Side-chain changes in a minibinder against a HigA family antidote protein

The target was the addiction module antidote protein, HigA family, from Oxalobacteraceae.

Target sequence: MRRMFNQPHPGSVLRAYFEGRSIAALARHIGMSRVTLQRIVNGAAGISPDMAYRLAAAFGTSPELWAGMQLQYDLHEAGKLERPVIERITA

Starting binder sequence: MSRGEAYAIAFWLMNLANSEEEIEVEGRKVSEMSLKEIAEGLKRLYKNDRESFERHYELVKPFL

The two are predicted to dock like this:
Amino acid sequence: MRRMFNQPHPGSVLRAYFEGRSIAALARHIGMSRVTLQRIVNGAAGISPDMAYRLAAAFGTSPELWAGMQLQYDLHEAGKLERPVIERITA
Amino acid sequence: MSRGEAYAIAFWLMNLANSEEEIEVEGRKVSEMSLKEIAEGLKRLYKNDRESFERHYELVKPFL
Repeated sequence: MRRMFNQPHPGSVLRAYFEGRSIAALARHIGMSRVTLQRIVNGAAGISPDMAYRLAAAFGTSPELWAGMQLQYDLHEAGKLERPVIERITA
Repeated sequence: MSRGEAYAIAFWLMNLANSEEEIEVEGRKVSEMSLKEIAEGLKRLYKNDRESFERHYELVKPFL
């Protein structure tokens, strides 16, 4: 199966939502660790469901936006790996 | 349209392009564009060709 391109990390979308705010200011606003938020923005950590709710509240989005983007990123990354043949379990 | 919103739409267009027939923004294939390029193209469509923008938005609206 040909892979067409890399899926961006949802941290890139989060960075676009900052609109000039610092990492520190956003972290204080949503009650998150500054270090964790920096790692998400840099693509080094994922967005947890709890974080998805906090970001949704802060930016007026659905929590599903954030969790969904993270899910798609994780599936894309996992799809790059080779796996042994796993037979379908039949009824 | 905010910068964040444009990036969110762009993210999902890229995601759909991985599993669907070719999606284009301003005549370029999404599969050949960066997240930033797609977002900037969507901002131009929003200003200059609202009908085209709306077609892209409708593709990804359920994910937003």

All structures and effects on binding were obtained by computation, not measured by experiment.

When Ser2Trp + Arg3Asn was applied to the starting binder, predicted binding stayed flat. In the binder's opening loop, Ser2 had only grazed target Glu19, whereas tryptophan lay against target Tyr17 and Phe59. In the first helix, Asn3 replaced arginine's packing on target Ala16 with a hydrogen bond to that residue's backbone. The two changes may have offset each other or mattered little, and the starting binder remained the parent sequence.

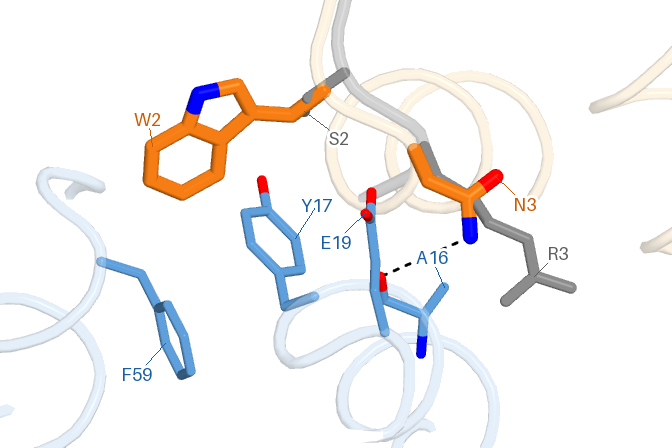
Ser2Trp + Arg3Asn is shown with old side chains in gray, new ones in orange, and target Ala16, Tyr17, Glu19 and Phe59 in blue. These views use one predicted model apiece and draw its polar contacts as dashes; the text follows the consensus of the predictions, so the two can differ.

The predicted effect of Glu22Ile on binding was neutral. This loop position made no lasting contact with the target as either residue, so the new hydrophobic side chain presumably had no target surface to bury itself against. The change was not kept.

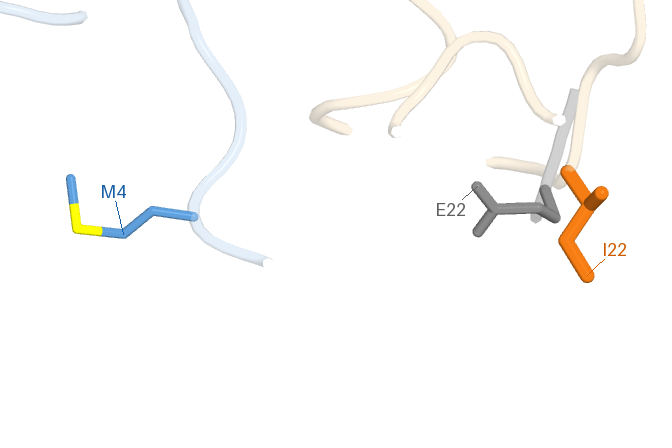
Glu22Ile is shown with target Met4.

Per the model, Phe11Trp probably raised affinity for the target. From the binder's first helix, Phe11 had nestled among target Gln7, Pro8, Val13, Met69 and Gln72. Tryptophan kept most of this packing and formed a hydrogen bond to the backbone of Pro8, while its own backbone bonded to Gln7. The indole offers a broader surface and an NH donor that phenylalanine lacks, which likely suited a site combining nonpolar side chains with an available carbonyl. Although binder Asn15 lost its hydrogen bond to target Gln72, this variant became the parent sequence.

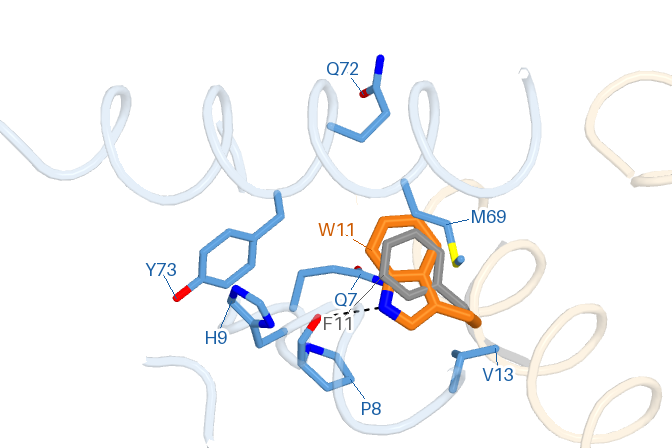
Phe11Trp is shown among target Gln7, Pro8, Val13, Met69 and Gln72.

With Trp11Tyr applied to the new parent sequence, binding was expected to go down. Tyrosine rested against target Pro8, Val13 and Met69 and formed hydrogen bonds to Gln7 and the Met69 backbone, but the bond to the Pro8 backbone was gone. Binder Asn15 regained its bond to target Gln72, while binder Asn18 lost one to target His76. The new polar contacts apparently could not make up for the fit of the indole, and Trp11 stayed.

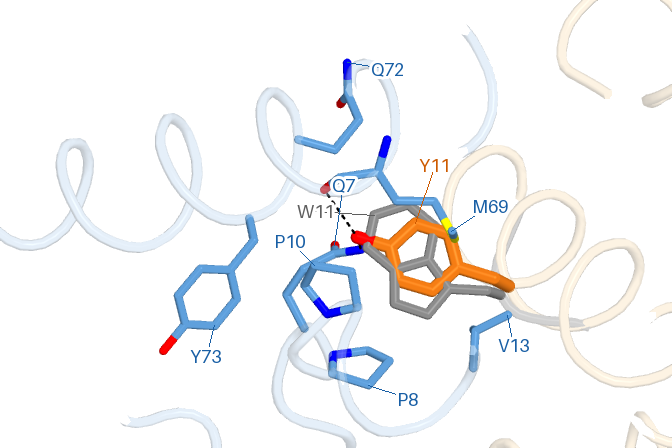
Trp11Tyr is shown among target Gln7, Pro8, Val13, Met69 and Gln72.

The computed effect of Gly4Trp + Trp11Met on binding was strongly negative. Gly4, in the first helix, had lain just within reach of target Val13, Ala16, Tyr17 and Glu19. The variant could not be placed reliably on the target, so its contacts were unknown. Crowding at binder position 4 and loss of the indole at 11 were both plausible causes, and neither change was kept.

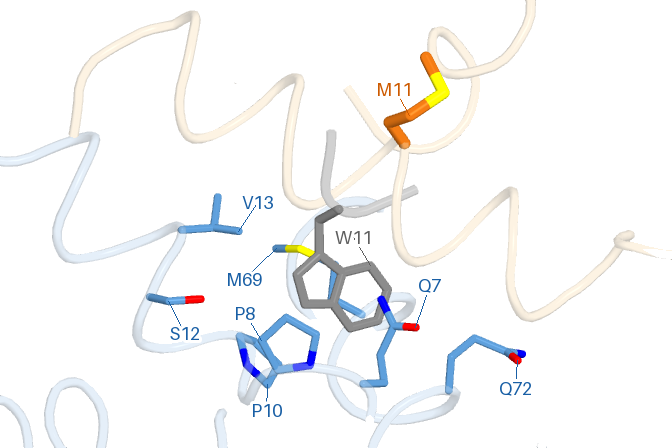
Trp11Met is shown with the variant laid onto the earlier design's pose, near target Gln7, Pro8, Val13, Met69 and Gln72.

According to the model, Tyr7Trp + Trp11Tyr probably lowered affinity by a wide margin. At position 7 of the first helix, tryptophan kept tyrosine's contacts with target Val13 and Ala16 and added Ser12. Tyr11 again bonded to target Gln7 and the Met69 backbone, but now lacked even the packing against Pro8. Since the pair fell further than Trp11Tyr alone, the bulkier ring at 7 may have added a penalty, at least alongside Tyr11. The parent sequence was retained.

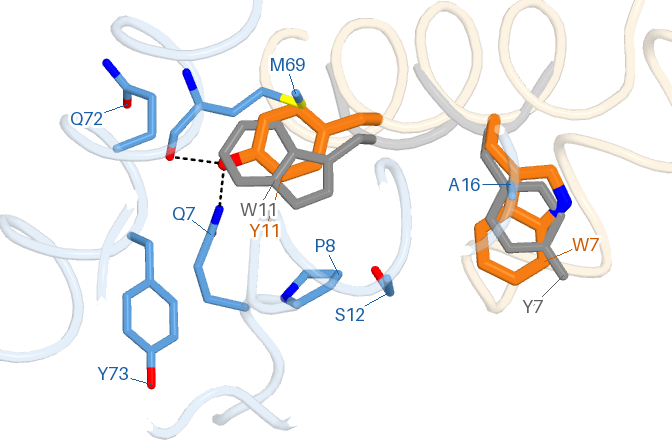
Tyr7Trp + Trp11Tyr is shown with target Gln7, Pro8, Ser12, Ala16 and Met69.

When Leu64Met was applied, modelled binding held level. The binder's last residue had engaged target Ser62 through its main chain, and methionine kept that hydrogen bond while adding one between the two backbones. Such contacts probably depend little on the side chain. The change was set aside.

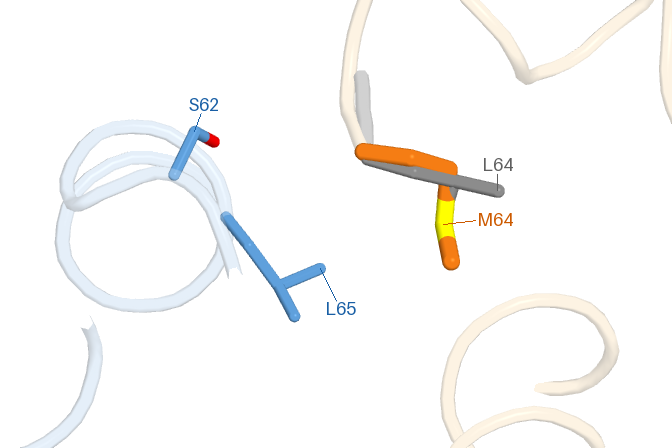
Leu64Met is shown beside target Ser62 and Leu65.

The effect of Ser2Thr on binding was predicted to be neutral. Both small hydroxyl residues merely brushed target Glu19 from the opening loop, and serine stayed. As with Leu64Met, the bond from binder Asn18 to target His76 disappeared without evident cost, suggesting that it contributed little.

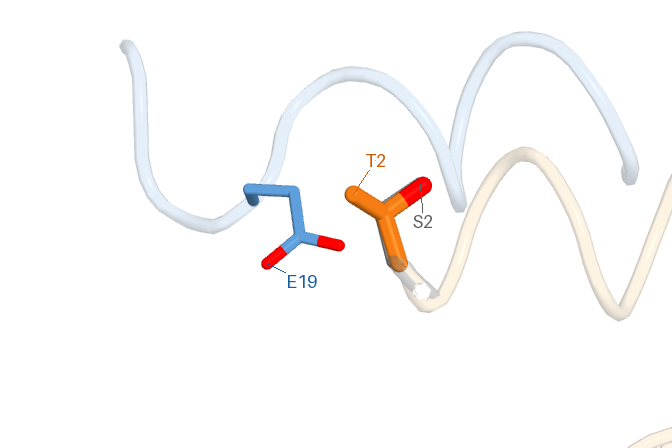
Ser2Thr is shown beside target Glu19.

Per the model, Trp11Leu probably weakened affinity greatly. Leucine still touched target Val13 and Met69, but gave up tryptophan's packing against Gln7 and Gln72 and its hydrogen bonds to Gln7 and Pro8. The binder also shifted on the target. Hydrophobicity alone seemed insufficient at this site, and Trp11 was again retained.

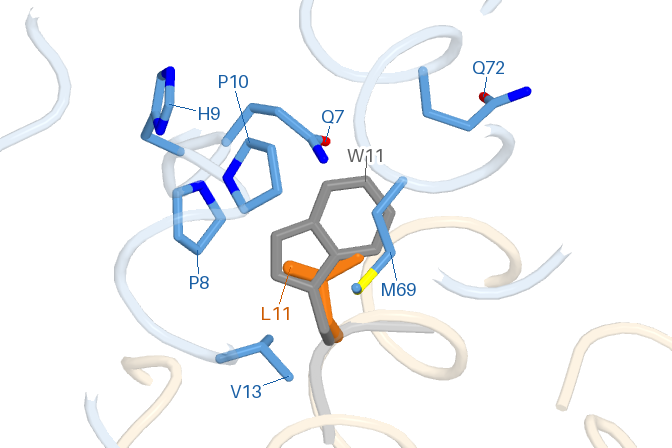
Trp11Leu is shown among target Gln7, Pro8, Val13, Met69 and Gln72.

With Ala8Thr applied to the first helix, binding was expected to stay flat. Threonine preserved alanine's contact with target Leu65 and added a hydrogen bond to target Tyr17, while binder Trp11 gained packing against target Pro10. The cost of taking a hydroxyl out of water, or of putting a branched residue in a helix, may have cancelled these gains. Ala8 stayed.

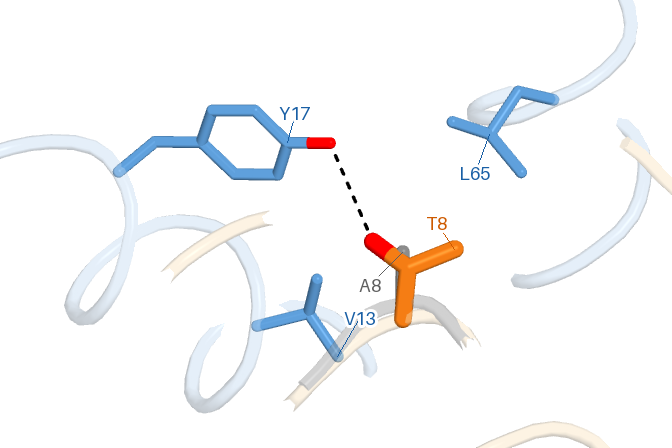
Ala8Thr is shown with target Val13, Tyr17 and Leu65.

The predicted effect of Asn15Phe on binding was positive. One helical turn beyond Trp11, binder Asn15 had leaned on target Gln72 and formed a hydrogen bond to His76. Phenylalanine kept the Gln72 contact and bonded through its backbone to target Gln7, while the links from binder positions 15 and 18 to His76 were lost. A flat aromatic ring may have covered the glutamine side chain well enough to outweigh those polar contacts. The change joined Phe11Trp in the parent sequence.

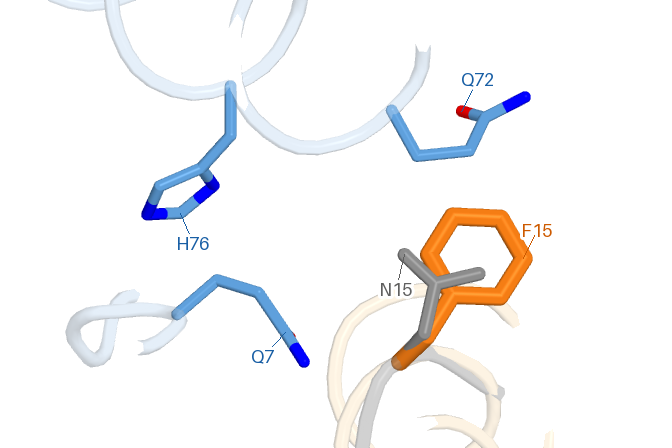
Asn15Phe is shown with target Gln7, Gln72 and His76.

In the model, Ser19Trp probably left affinity unaltered. At the end of the first helix, serine had scarcely reached target Arg2. Tryptophan lay against it, and binder Asn18 gained contact with target Met4. However, binder Met14 came away from target Phe5, and binder Phe15 and Asn18 lost their hydrogen bonds to target Gln7. Gains and losses appeared to balance, and the change was dropped.

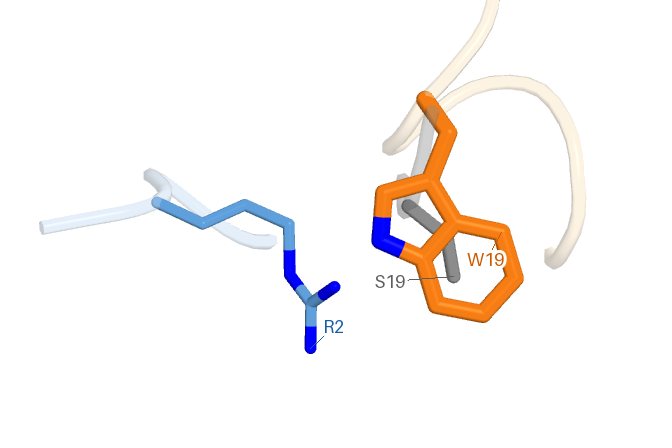
Ser19Trp is shown beside target Arg2.

When Glu5Asp was applied, computed binding remained about the same. Glutamate in the first helix had only skimmed target Tyr17, whereas the shorter aspartate formed a hydrogen bond to it. Binder Phe15 meanwhile lost its backbone bond to target Gln7. As with Ala8Thr, a new bond to Tyr17 brought no evident net benefit, and the parent sequence stood.

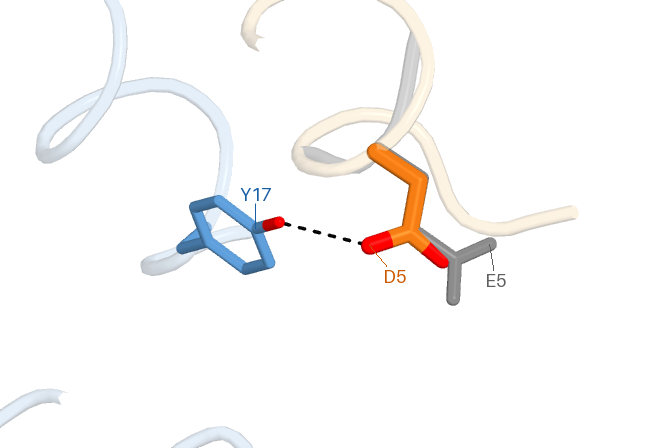
Glu5Asp is shown beside target Tyr17.

The modelled effect of Ser2Thr + Ser19Arg on binding was neutral. Like the serines they replaced, Thr2 and Arg19 made only glancing contacts, the former with target Glu19 and the latter with target Arg2 and now also Gln72. These were probably too slight to matter, and neither change was carried forward.

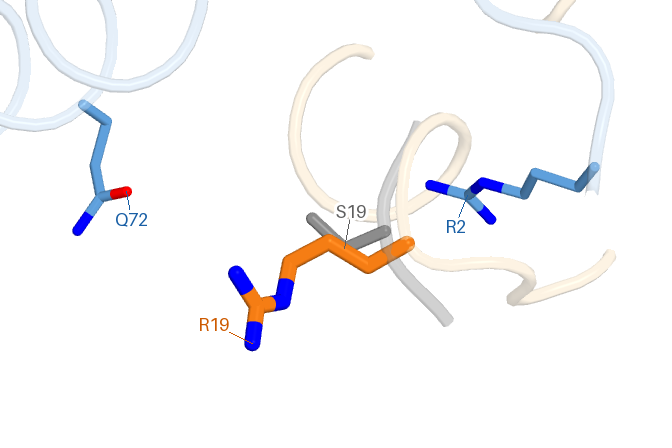
Ser19Arg from the paired variant is shown with target Arg2 and Gln72.

Per the model, Ser19Arg alone probably did not alter affinity. Where serine had grazed target Arg2, arginine this time formed a hydrogen bond to target Gln72. A bond made by a flexible side chain at the rim of an interface may gain little over bonds to water. The change was not adopted.

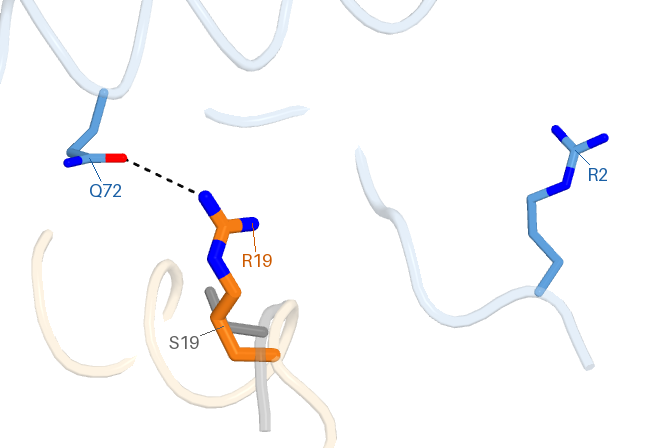
Ser19Arg alone is shown with target Arg2 and Gln72.

With Ser19Gln + Glu20Gly applied, binding was predicted to go up. Gln19 lost serine's faint contact with target Arg2, and loop position 20 had no persistent target contact before or after, so the contacts did not explain the result. Glycine might have eased the turn out of the first helix, but neither change was tested alone and neither could take the credit. Both entered the parent sequence.

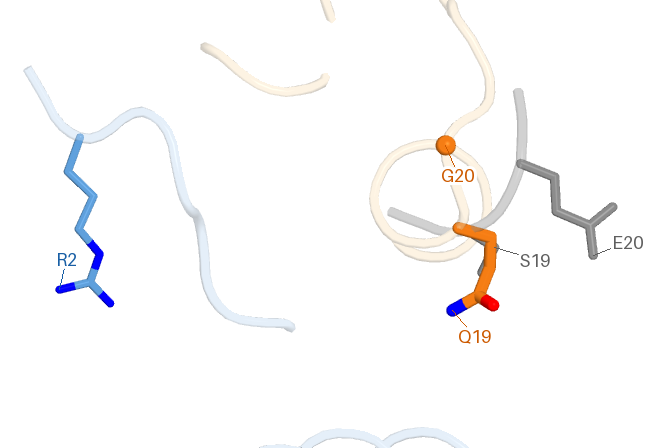
Ser19Gln + Glu20Gly is shown with target Arg2.

The best design overall carried Phe11Trp + Asn15Phe + Ser19Gln + Glu20Gly. Its predicted binding ranked far above that of the starting binder, and its interface was modelled with confidence.

Final binder sequence: MSRGEAYAIAWWLMFLANQGEEIEVEGRKVSEMSLKEIAEGLKRLYKNDRESFERHYELVKPFL

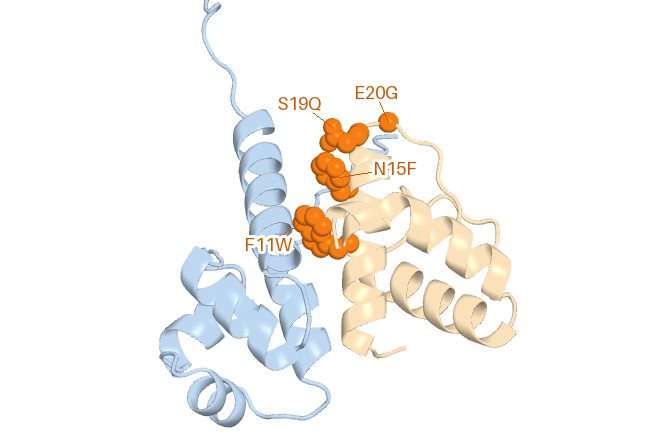
The whole final complex is shown with the target in pale blue, the binder in pale orange, and side chains that differ from the start as orange spheres.

The predictions favored a binder that presented an aromatic face along its first helix. Position 11 did best with tryptophan, packed among target Gln7, Val13, Met69 and Gln72 and hydrogen-bonded to the Pro8 backbone. Position 15 did better with phenylalanine than asparagine against target Gln72. Gln19 and Gly20 were favored as a pair, for reasons that remained unclear.

The rest of the modelled interface was largely nonpolar. Binder Arg3 and Tyr7 covered target Ala16, with Tyr7 also on Val13, while binder Ala8 met target Leu65 and binder Trp12 lay across target Gly68, Met69 and Gln72. Binder Met14, Ala17, Asn18, Ser31 and Leu35 gathered around target Phe5 and Pro8. Hydrogen bonds ran from binder Asn18 to target Gln7, and from the backbones of binder Arg3 and Leu64 to target Glu19 and Ser62, respectively. Most of these supporting positions were never varied, so their preferences remained open.

The predictions argued against replacing Trp11 with a smaller residue such as tyrosine or leucine, and against pairing its loss with tryptophan at binder position 4 or 7. Extra packing or hydrogen bonds at binder positions 2, 5, 8, 19 and 64 brought no clear predicted gain.